The starting design was a nanobody set against a VOC domain-containing protein.

Target sequence: MNLNQITLPVSDLKKAIRFYQQLGFILIVDSPHYARFECPDGQATFSLSYETAAYNNGAVIYFEHEKLDEWVAVLKEKGVVFDQDPTDQTYLWREAILHDPSGNKIKLYWAGDNRRFPPWRVNKANP

Starting nanobody: QVQLVETGGGLVQAGGSLRLSCAASGNISSIDRMGWFRQAPGKQRELVAAITSSGKTNYADSVKGRFTISRDNTKGSVYLQMNSLKPEDTAVYYCAASEFFILLGDDSYWGRGTQVTVSS

A model of the two together, with the target as the first chain:
């Protein structure tokens, strides 16, 4: 089995579409209450679903880029304000933080081999 | 439908200070991002500082610690306090506003610019 698609709840679909397009994602489905995006790299997709109910989404969505600092620098030159600039974490990931227009927490990150094979991996069989 | 007017530019000696103001008018309730860009002769327009409606800020590395951006959401005004000015700060300074998170975009609003000249 493979996780390769998620849906984010959004309160303003047009603003959310613009936000993810400006991050560099590619709109592939555009409907009155639904949008789907593909990533410029890899096979994963994600969707935006219009929701009328107020709720707090506790999930955090990660988008990886091996040239994280360059990606963030380009966005900052365009006037993007990050909640956290790229910062090394004690769990060996490098992360920057945004929130989308609906309050969804988003991390732009790079972890390399430490995504799957951190030193504290509980199943330590080598690939 | 948003108009931006910059004021406060001028000539100043190196080490001096200026305060730029930008007044927005029209349908300003949808504006989320405001900020300042600058363009020196023969160079590309570059970000100086950006500020969100919640007060979060982003500064170009070249101005950190010397410039301060601030905003009055009620008036739709944004300000740039420019201290310890250097000759390389000489440029036309443009006010920008957007309802989206990128200020350097096709759907952004721009002022006409104000000249800042820093003499050595």
């Amino acid at each position: 089995m493979n996780l390769n698609q998620i849906t984010l709840p959004v309160s303003d679909l047009k603003k959310a579409i613009r936000f993810y397009q400006q991050l560099g994602f590619i709109l592939i489905v555009d409907s009155p209450h639904y949008a789907r995006f593909e990533c410029p790299d890899g096979q994963a997709t994600f969707s935006l679903s219009y929701e009328t109910a107020a709720y707090n989404n506790g999930a955090v969505i990660y988008f990886e880029h091996e040239k994280l600092d360059e990606w963030v620098a380009v966005l900052k030159e365009k006037g993007v304000v990050f909640d956290q600039d790229p910062t090394d974490q004690t769990y060996l990931w490098r992360e920057a933080i945004l929130h989308d227009p609906s309050g969804n927490k988003i991390k732009l990150y790079w972890a390399g081999d430490n995504r799957r094979f951190p030193p504290w991996r509980v199943n330590k069989a080598n690939p | 439908q948003v108009q931006l007017v910059e004021t406060g530019g001028g000539l100043v000696q190196a080490g001096g200070s200026l305060r730029l103001s930008c007044a927005a008018s029209g349908n300003i309730s949808s504006i989320d991002r405001m900020g300042w860009f600058r363009q020196a002769p023969g160079k590309q327009r570059e970000l100086v500082a950006a500020i969100t409606s919640s007060g979060k800020t982003n500064y170009a590395d070249s101005v950190k610690g010397r410039f301060t951006i601030s905003r009055d959401n009620t008036k739709g005004s944004v300000y740039l306090q420019m201290n310890s000015l250097k000759p390389e700060d000489t440029a036309v300074y443009y006010c920008a506003a957007s309802e989206f998170f990128i200020l350097l975009g096709d759907d952004s609003y721009w002022g006409r610019g104000t000249q800042v000249t820093v003499s050595s």

Residues are numbered sequentially along each chain, not by an antibody scheme. The binder's CDR3 lay against the target's helical residues K15, R18, F19, Q22, L23 and K78, while CDR2 and nearby framework covered the stretch from K76 to D83. All structures and binding outcomes here were predicted, not measured. Each new design was made from, and compared with, the best so far, called the working design.

## Design 1: F101Y and I102V

Binder F101 rested against target F19, Q22, L23 and V80, and I102 against Q22, K78 and V80. The mutant was predicted to bind far more weakly than the starting design, which was retained. No reliable pose emerged. A hydroxyl may suit this largely hydrophobic patch poorly, or valine may fill too little space.

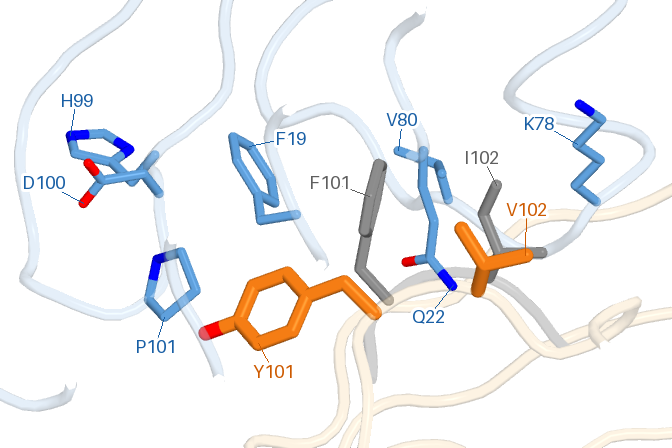
F101Y and I102V near target F19, Q22, K78 and V80, with old side chains gray, new ones orange and target residues blue. In every panel, a dashed line is a polar contact in that particular model; only those that persist from model to model count as bonds in the text.

## Design 2: L104Y

Binder L104 leaned on target K78, and their backbones shared a hydrogen bond. The mutation left predicted affinity about unchanged and was not adopted. Tyrosine kept both contacts, so the larger ring apparently fitted without adding anything.

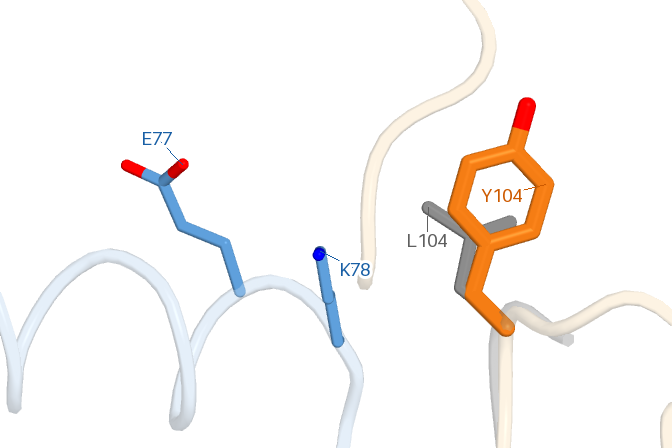
L104Y beside target E77 and K78.

## Design 3: T57I and L104R

Binder T57 only grazed target V81, while L104 held K78. The expected effect on affinity was detrimental, and the pair was dropped. R104 kept the K78 contacts and formed a salt bridge with target E77. Elsewhere, binder L47 gained a backbone hydrogen bond to E77 and K56 settled against D83, but L47 and A50 left G79, and N58 lost its bond to K76. Those losses may have outweighed the gains.

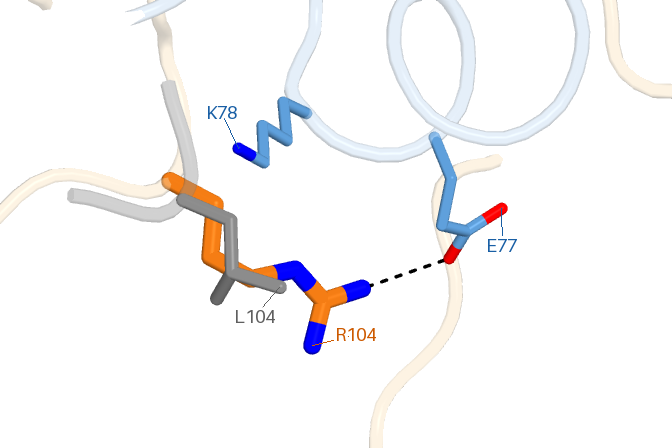
L104R beside target E77 and K78.

## Design 4: T52K

Binder T52 sat against target V81. T52K was predicted to favor binding and entered the working design. Lysine kept that contact and formed a salt bridge with target D83. Binder K56 traded its own bridge for packing and a hydrogen bond to D83's backbone, and F101 reached target L98. Lysine's long stem and charged tip plausibly suited a valine lying near an aspartate.

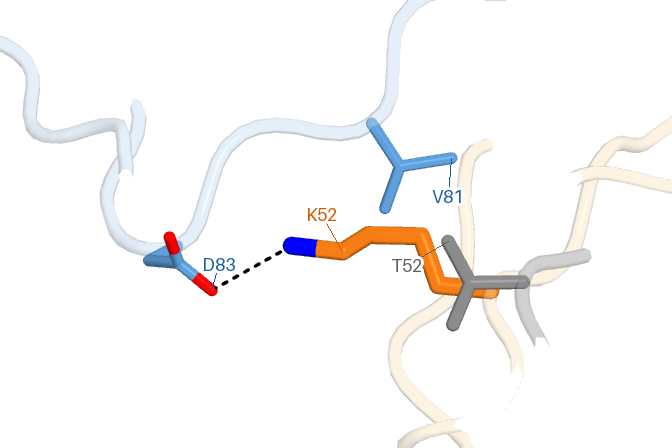
T52K with target V81 and D83.

## Design 5: F100Y and I102L

Binder F100 lay against target K15 and R18, while I102 touched Q22 and K78 and hydrogen-bonded to Q22 through its backbone. This variant's predicted affinity rose above the working design's, and both mutations were kept. The contacts were unchanged, so they neither explain the gain nor show which mutation supplied it.

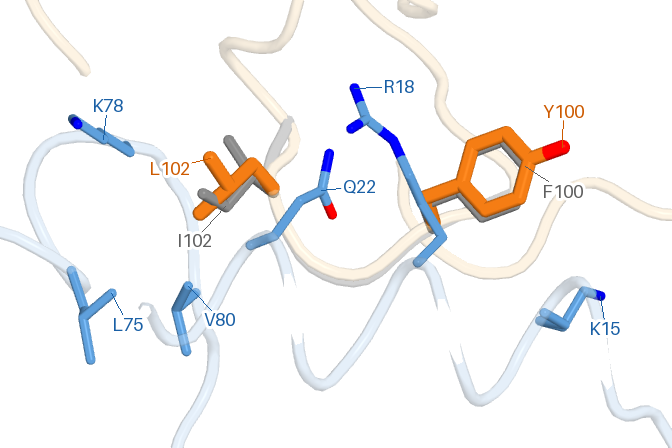
F100Y and I102L among target K15, R18, Q22 and K78.

## Design 6: Y100Q and L102N

Binder Y100 covered target K15 and R18, and L102 lay against Q22 and K78. This design was predicted to bind much more weakly and was discarded. It had no dependable pose, perhaps because smaller polar amides could not replace the packing against those long target side chains.

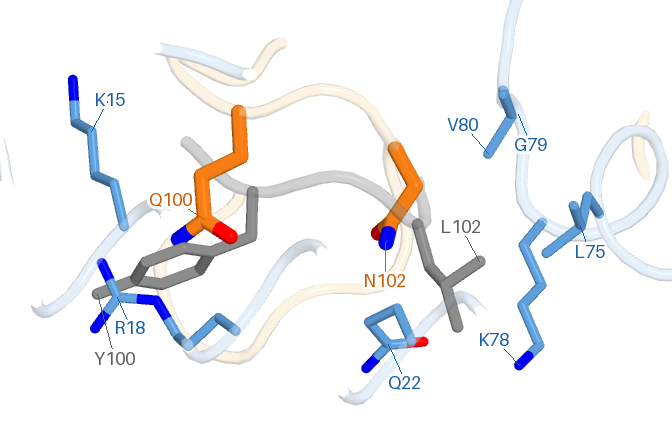
Y100Q and L102N near target K15, R18, Q22 and K78.

## Design 7: A50E and I51L

Binder A50 sat against target G79, and I51 brushed V81. The mutations severely compromised predicted affinity and were not kept. The pose was uncertain. Glutamate may have forced bulk and charge against the target's backbone, though I51L could also have contributed.

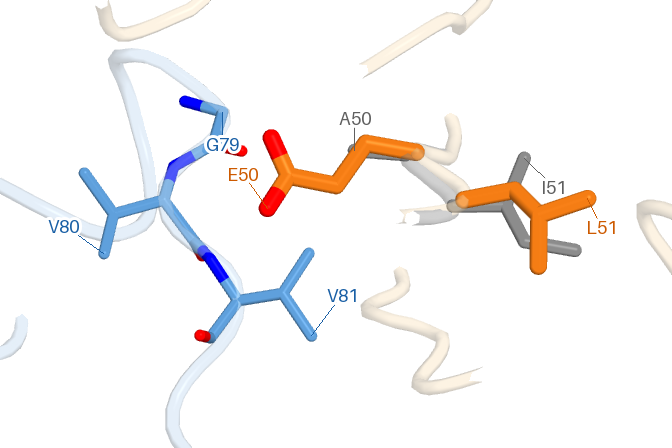
A50E and I51L overlaid on the earlier pose, near target G79, V80 and V81.

## Design 8: Y100R

Binder Y100 lay across target K15 and R18. The expected effect on affinity was strongly detrimental, so tyrosine stayed. No convincing pose was found. Arginine probably brought a repelling charge toward two positive residues, where an aromatic ring could pack comfortably.

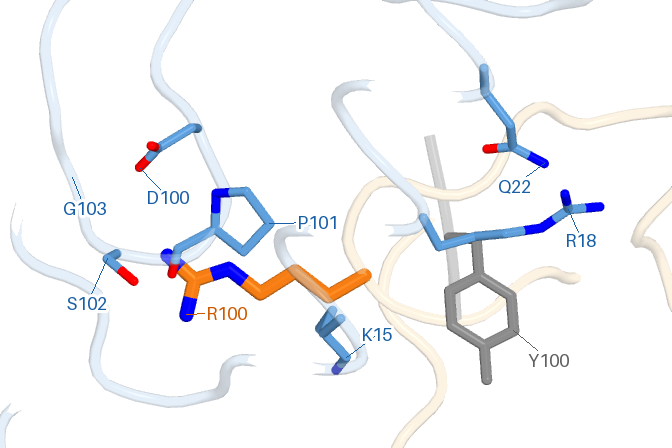
Y100R overlaid on the earlier pose, near target K15, R18 and Q22.

## Design 9: L103M and L104M

Both binder leucines made backbone hydrogen bonds with target K78, with L103 also touching G79 and L104 resting on K78. The pair was predicted to be highly unfavorable for binding and was set aside. M103 kept its contacts, but M104 lost the hydrogen bond. Flexible methionines may have braced the loop less well.

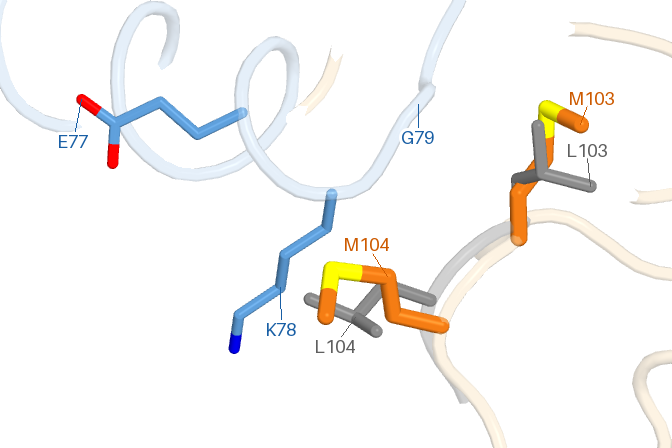
L103M and L104M along target E77, K78 and G79.

## Design 10: A50M

Binder A50 faced target G79. The variant's predicted affinity sank far below the working design's, and alanine remained. There was no trustworthy pose. Glycine lets a partner approach closely, so room here was probably limited, which would fit the glutamate result too.

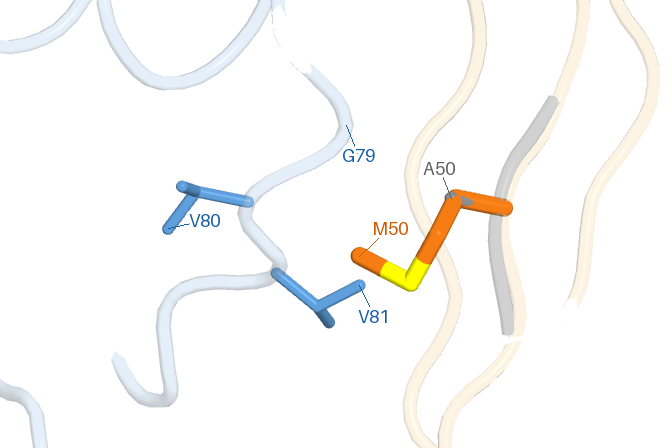
A50M overlaid on the earlier pose, near target G79, V80 and V81.

## Design 11: L102M

Binder L102 touched target Q22 and K78, with a backbone hydrogen bond to Q22. The mutant was predicted to bind far more weakly and was dropped. The pose shifted, leaving M102 only skimming K78. Binder F101 lost its bond to Q22 and its contact with L98, and L103 left G79. Since methionine is also hydrophobic, shape seemed to matter here.

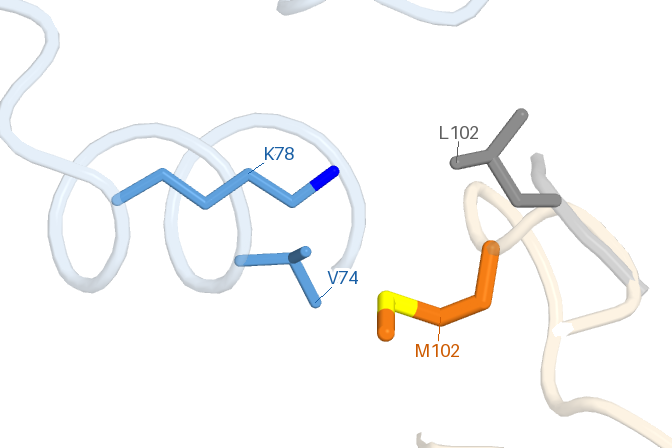
L102M near target V74 and K78, with the old binder overlaid on the new pose.

## Design 12: F101N and L102T

Binder F101 nestled among target F19, Q22, L23, V80 and L98, and L102 met Q22 and K78; both backbones bonded to Q22. The mutations sharply reduced predicted affinity and were discarded. No pose was well supported, probably because two small polar residues covered the hydrophobic patch poorly.

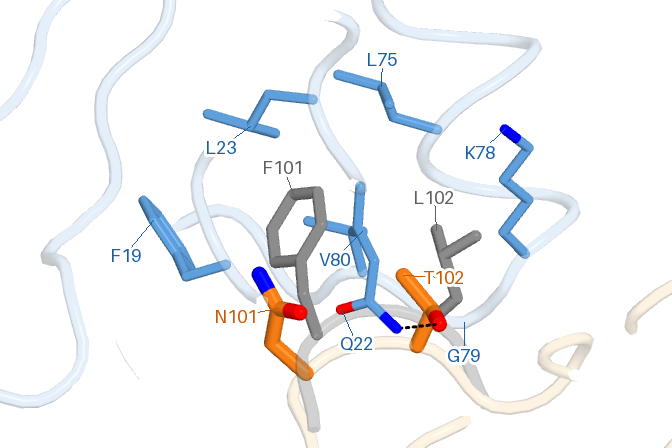
F101N and L102T near target F19, Q22, L23, K78 and V80.

## Design 13: E99Y and D107P

Binder E99 scarcely reached target K15, while D107 formed a salt bridge with R18. The expected effect on affinity was severely detrimental, and neither was kept. The placement was unreliable. Two negative charges had gone from beside a positive helix, and proline may also have distorted CDR3.

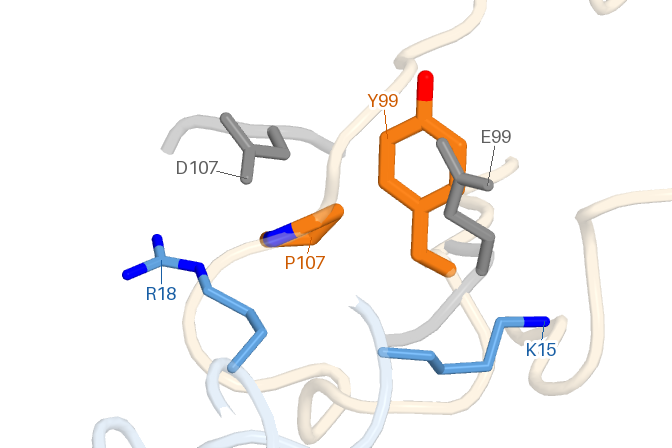
E99Y and D107P overlaid on the earlier pose, near target K15 and R18.

## Design 14: F101E and L102T

Binder F101 occupied the patch around target F19, L23 and V80, with L102 alongside on Q22 and K78. The pair was predicted to be very unfavorable for binding and was dropped. No credible pose resulted. Burying a charge there would be costly, but L102T, shared with design 12, could account for both outcomes.

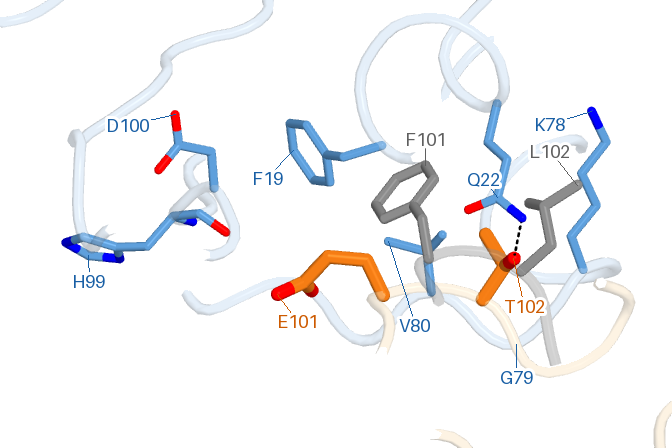
F101E and L102T near target F19, Q22, K78 and V80.

## Design 15: K52T and E99D

Binder K52 rested on target V81, its salt bridge no longer evident, and E99 lightly touched K15. Predicted affinity fell far below that of the working design, which stood. The pose was unresolved. The reversion may have undone the earlier gain, but threonine had permitted a pose at the start, so the shorter aspartate may also have mattered.

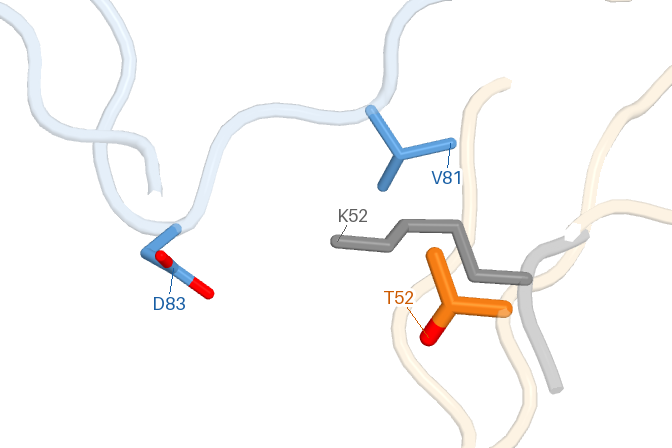
K52T near target V81 and D83.

## Design 16: R33N and F101L

Binder R33, in CDR1, had no stable target contact, while F101 touched target F19, Q22, L23, V80 and L98. This design was predicted to bind more strongly and became the working design. N33 hydrogen-bonded to the backbone of target G79, and L101 kept all of phenylalanine's contacts, including the backbone bond to Q22. The new bond or leucine's fit could explain the gain; neither mutation was tried alone.

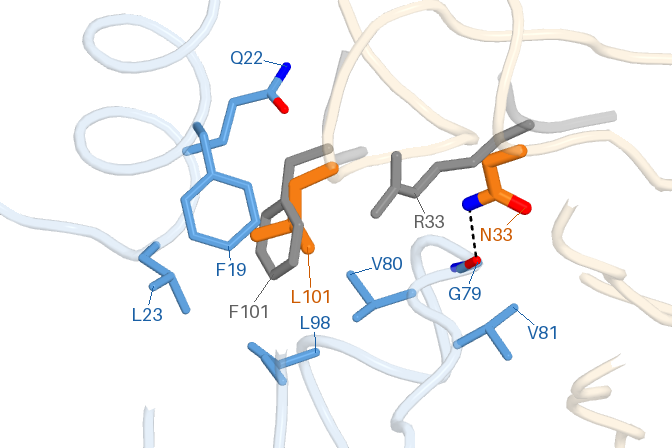
R33N and F101L with target F19, Q22, L23, G79, V80 and L98.

## Design 17: L101M and L103Q

Binder L101 filled the patch around target F19 and L23, while L103 touched G79 and bonded to K78's backbone. The mutations greatly weakened predicted affinity and were not adopted. No firm pose emerged. Methionine's flexibility or glutamine's polarity may have unsettled the loop.

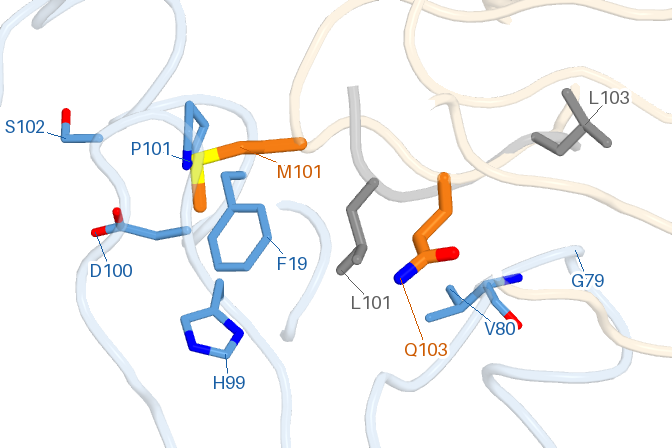
L101M and L103Q overlaid on the earlier pose, near target F19, G79 and V80.

## What this target wants

Design 16 was best overall, with a confidently modelled interface and far better predicted binding than the start. It carried R33N, T52K, F100Y, F101L and I102L.

Final sequence: QVQLVETGGGLVQAGGSLRLSCAASGNISSIDNMGWFRQAPGKQRELVAAIKSSGKTNYADSVKGRFTISRDNTKGSVYLQMNSLKPEDTAVYYCAASEYLLLLGDDSYWGRGTQVTVSS

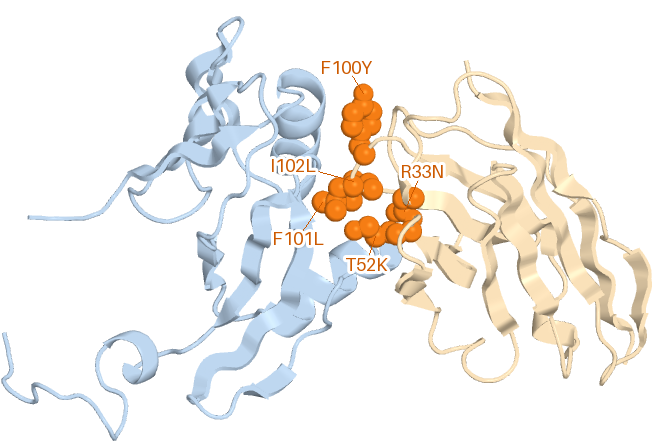
The final complex, with the target pale blue, the binder pale orange and side chains differing from the start as orange spheres.

The predictions favor a largely hydrophobic CDR3: an aromatic at binder position 100 against target K15 and R18, leucine or phenylalanine at 101 among F19, L23, V80 and L98, and leucine or isoleucine at 102 against Q22 and K78. Leucines at 103 and 104 support backbone bonds to K78, with tyrosine tolerated at 104, and aspartate at 107 pairs with R18.

Along the target's loop, they favor small alanine at binder position 50 facing G79, lysines at 52 and 56 by V81 and D83, and asparagines at 33 and 58 bonding to exposed backbone.

The clearest things to avoid are bulk at 50, arginine at 100 and methionine at 102, each predicted to be very costly alone. Polar replacements at 101 to 103 and loss of the acids at 99 and 107 also look risky, though that evidence came only from paired mutations.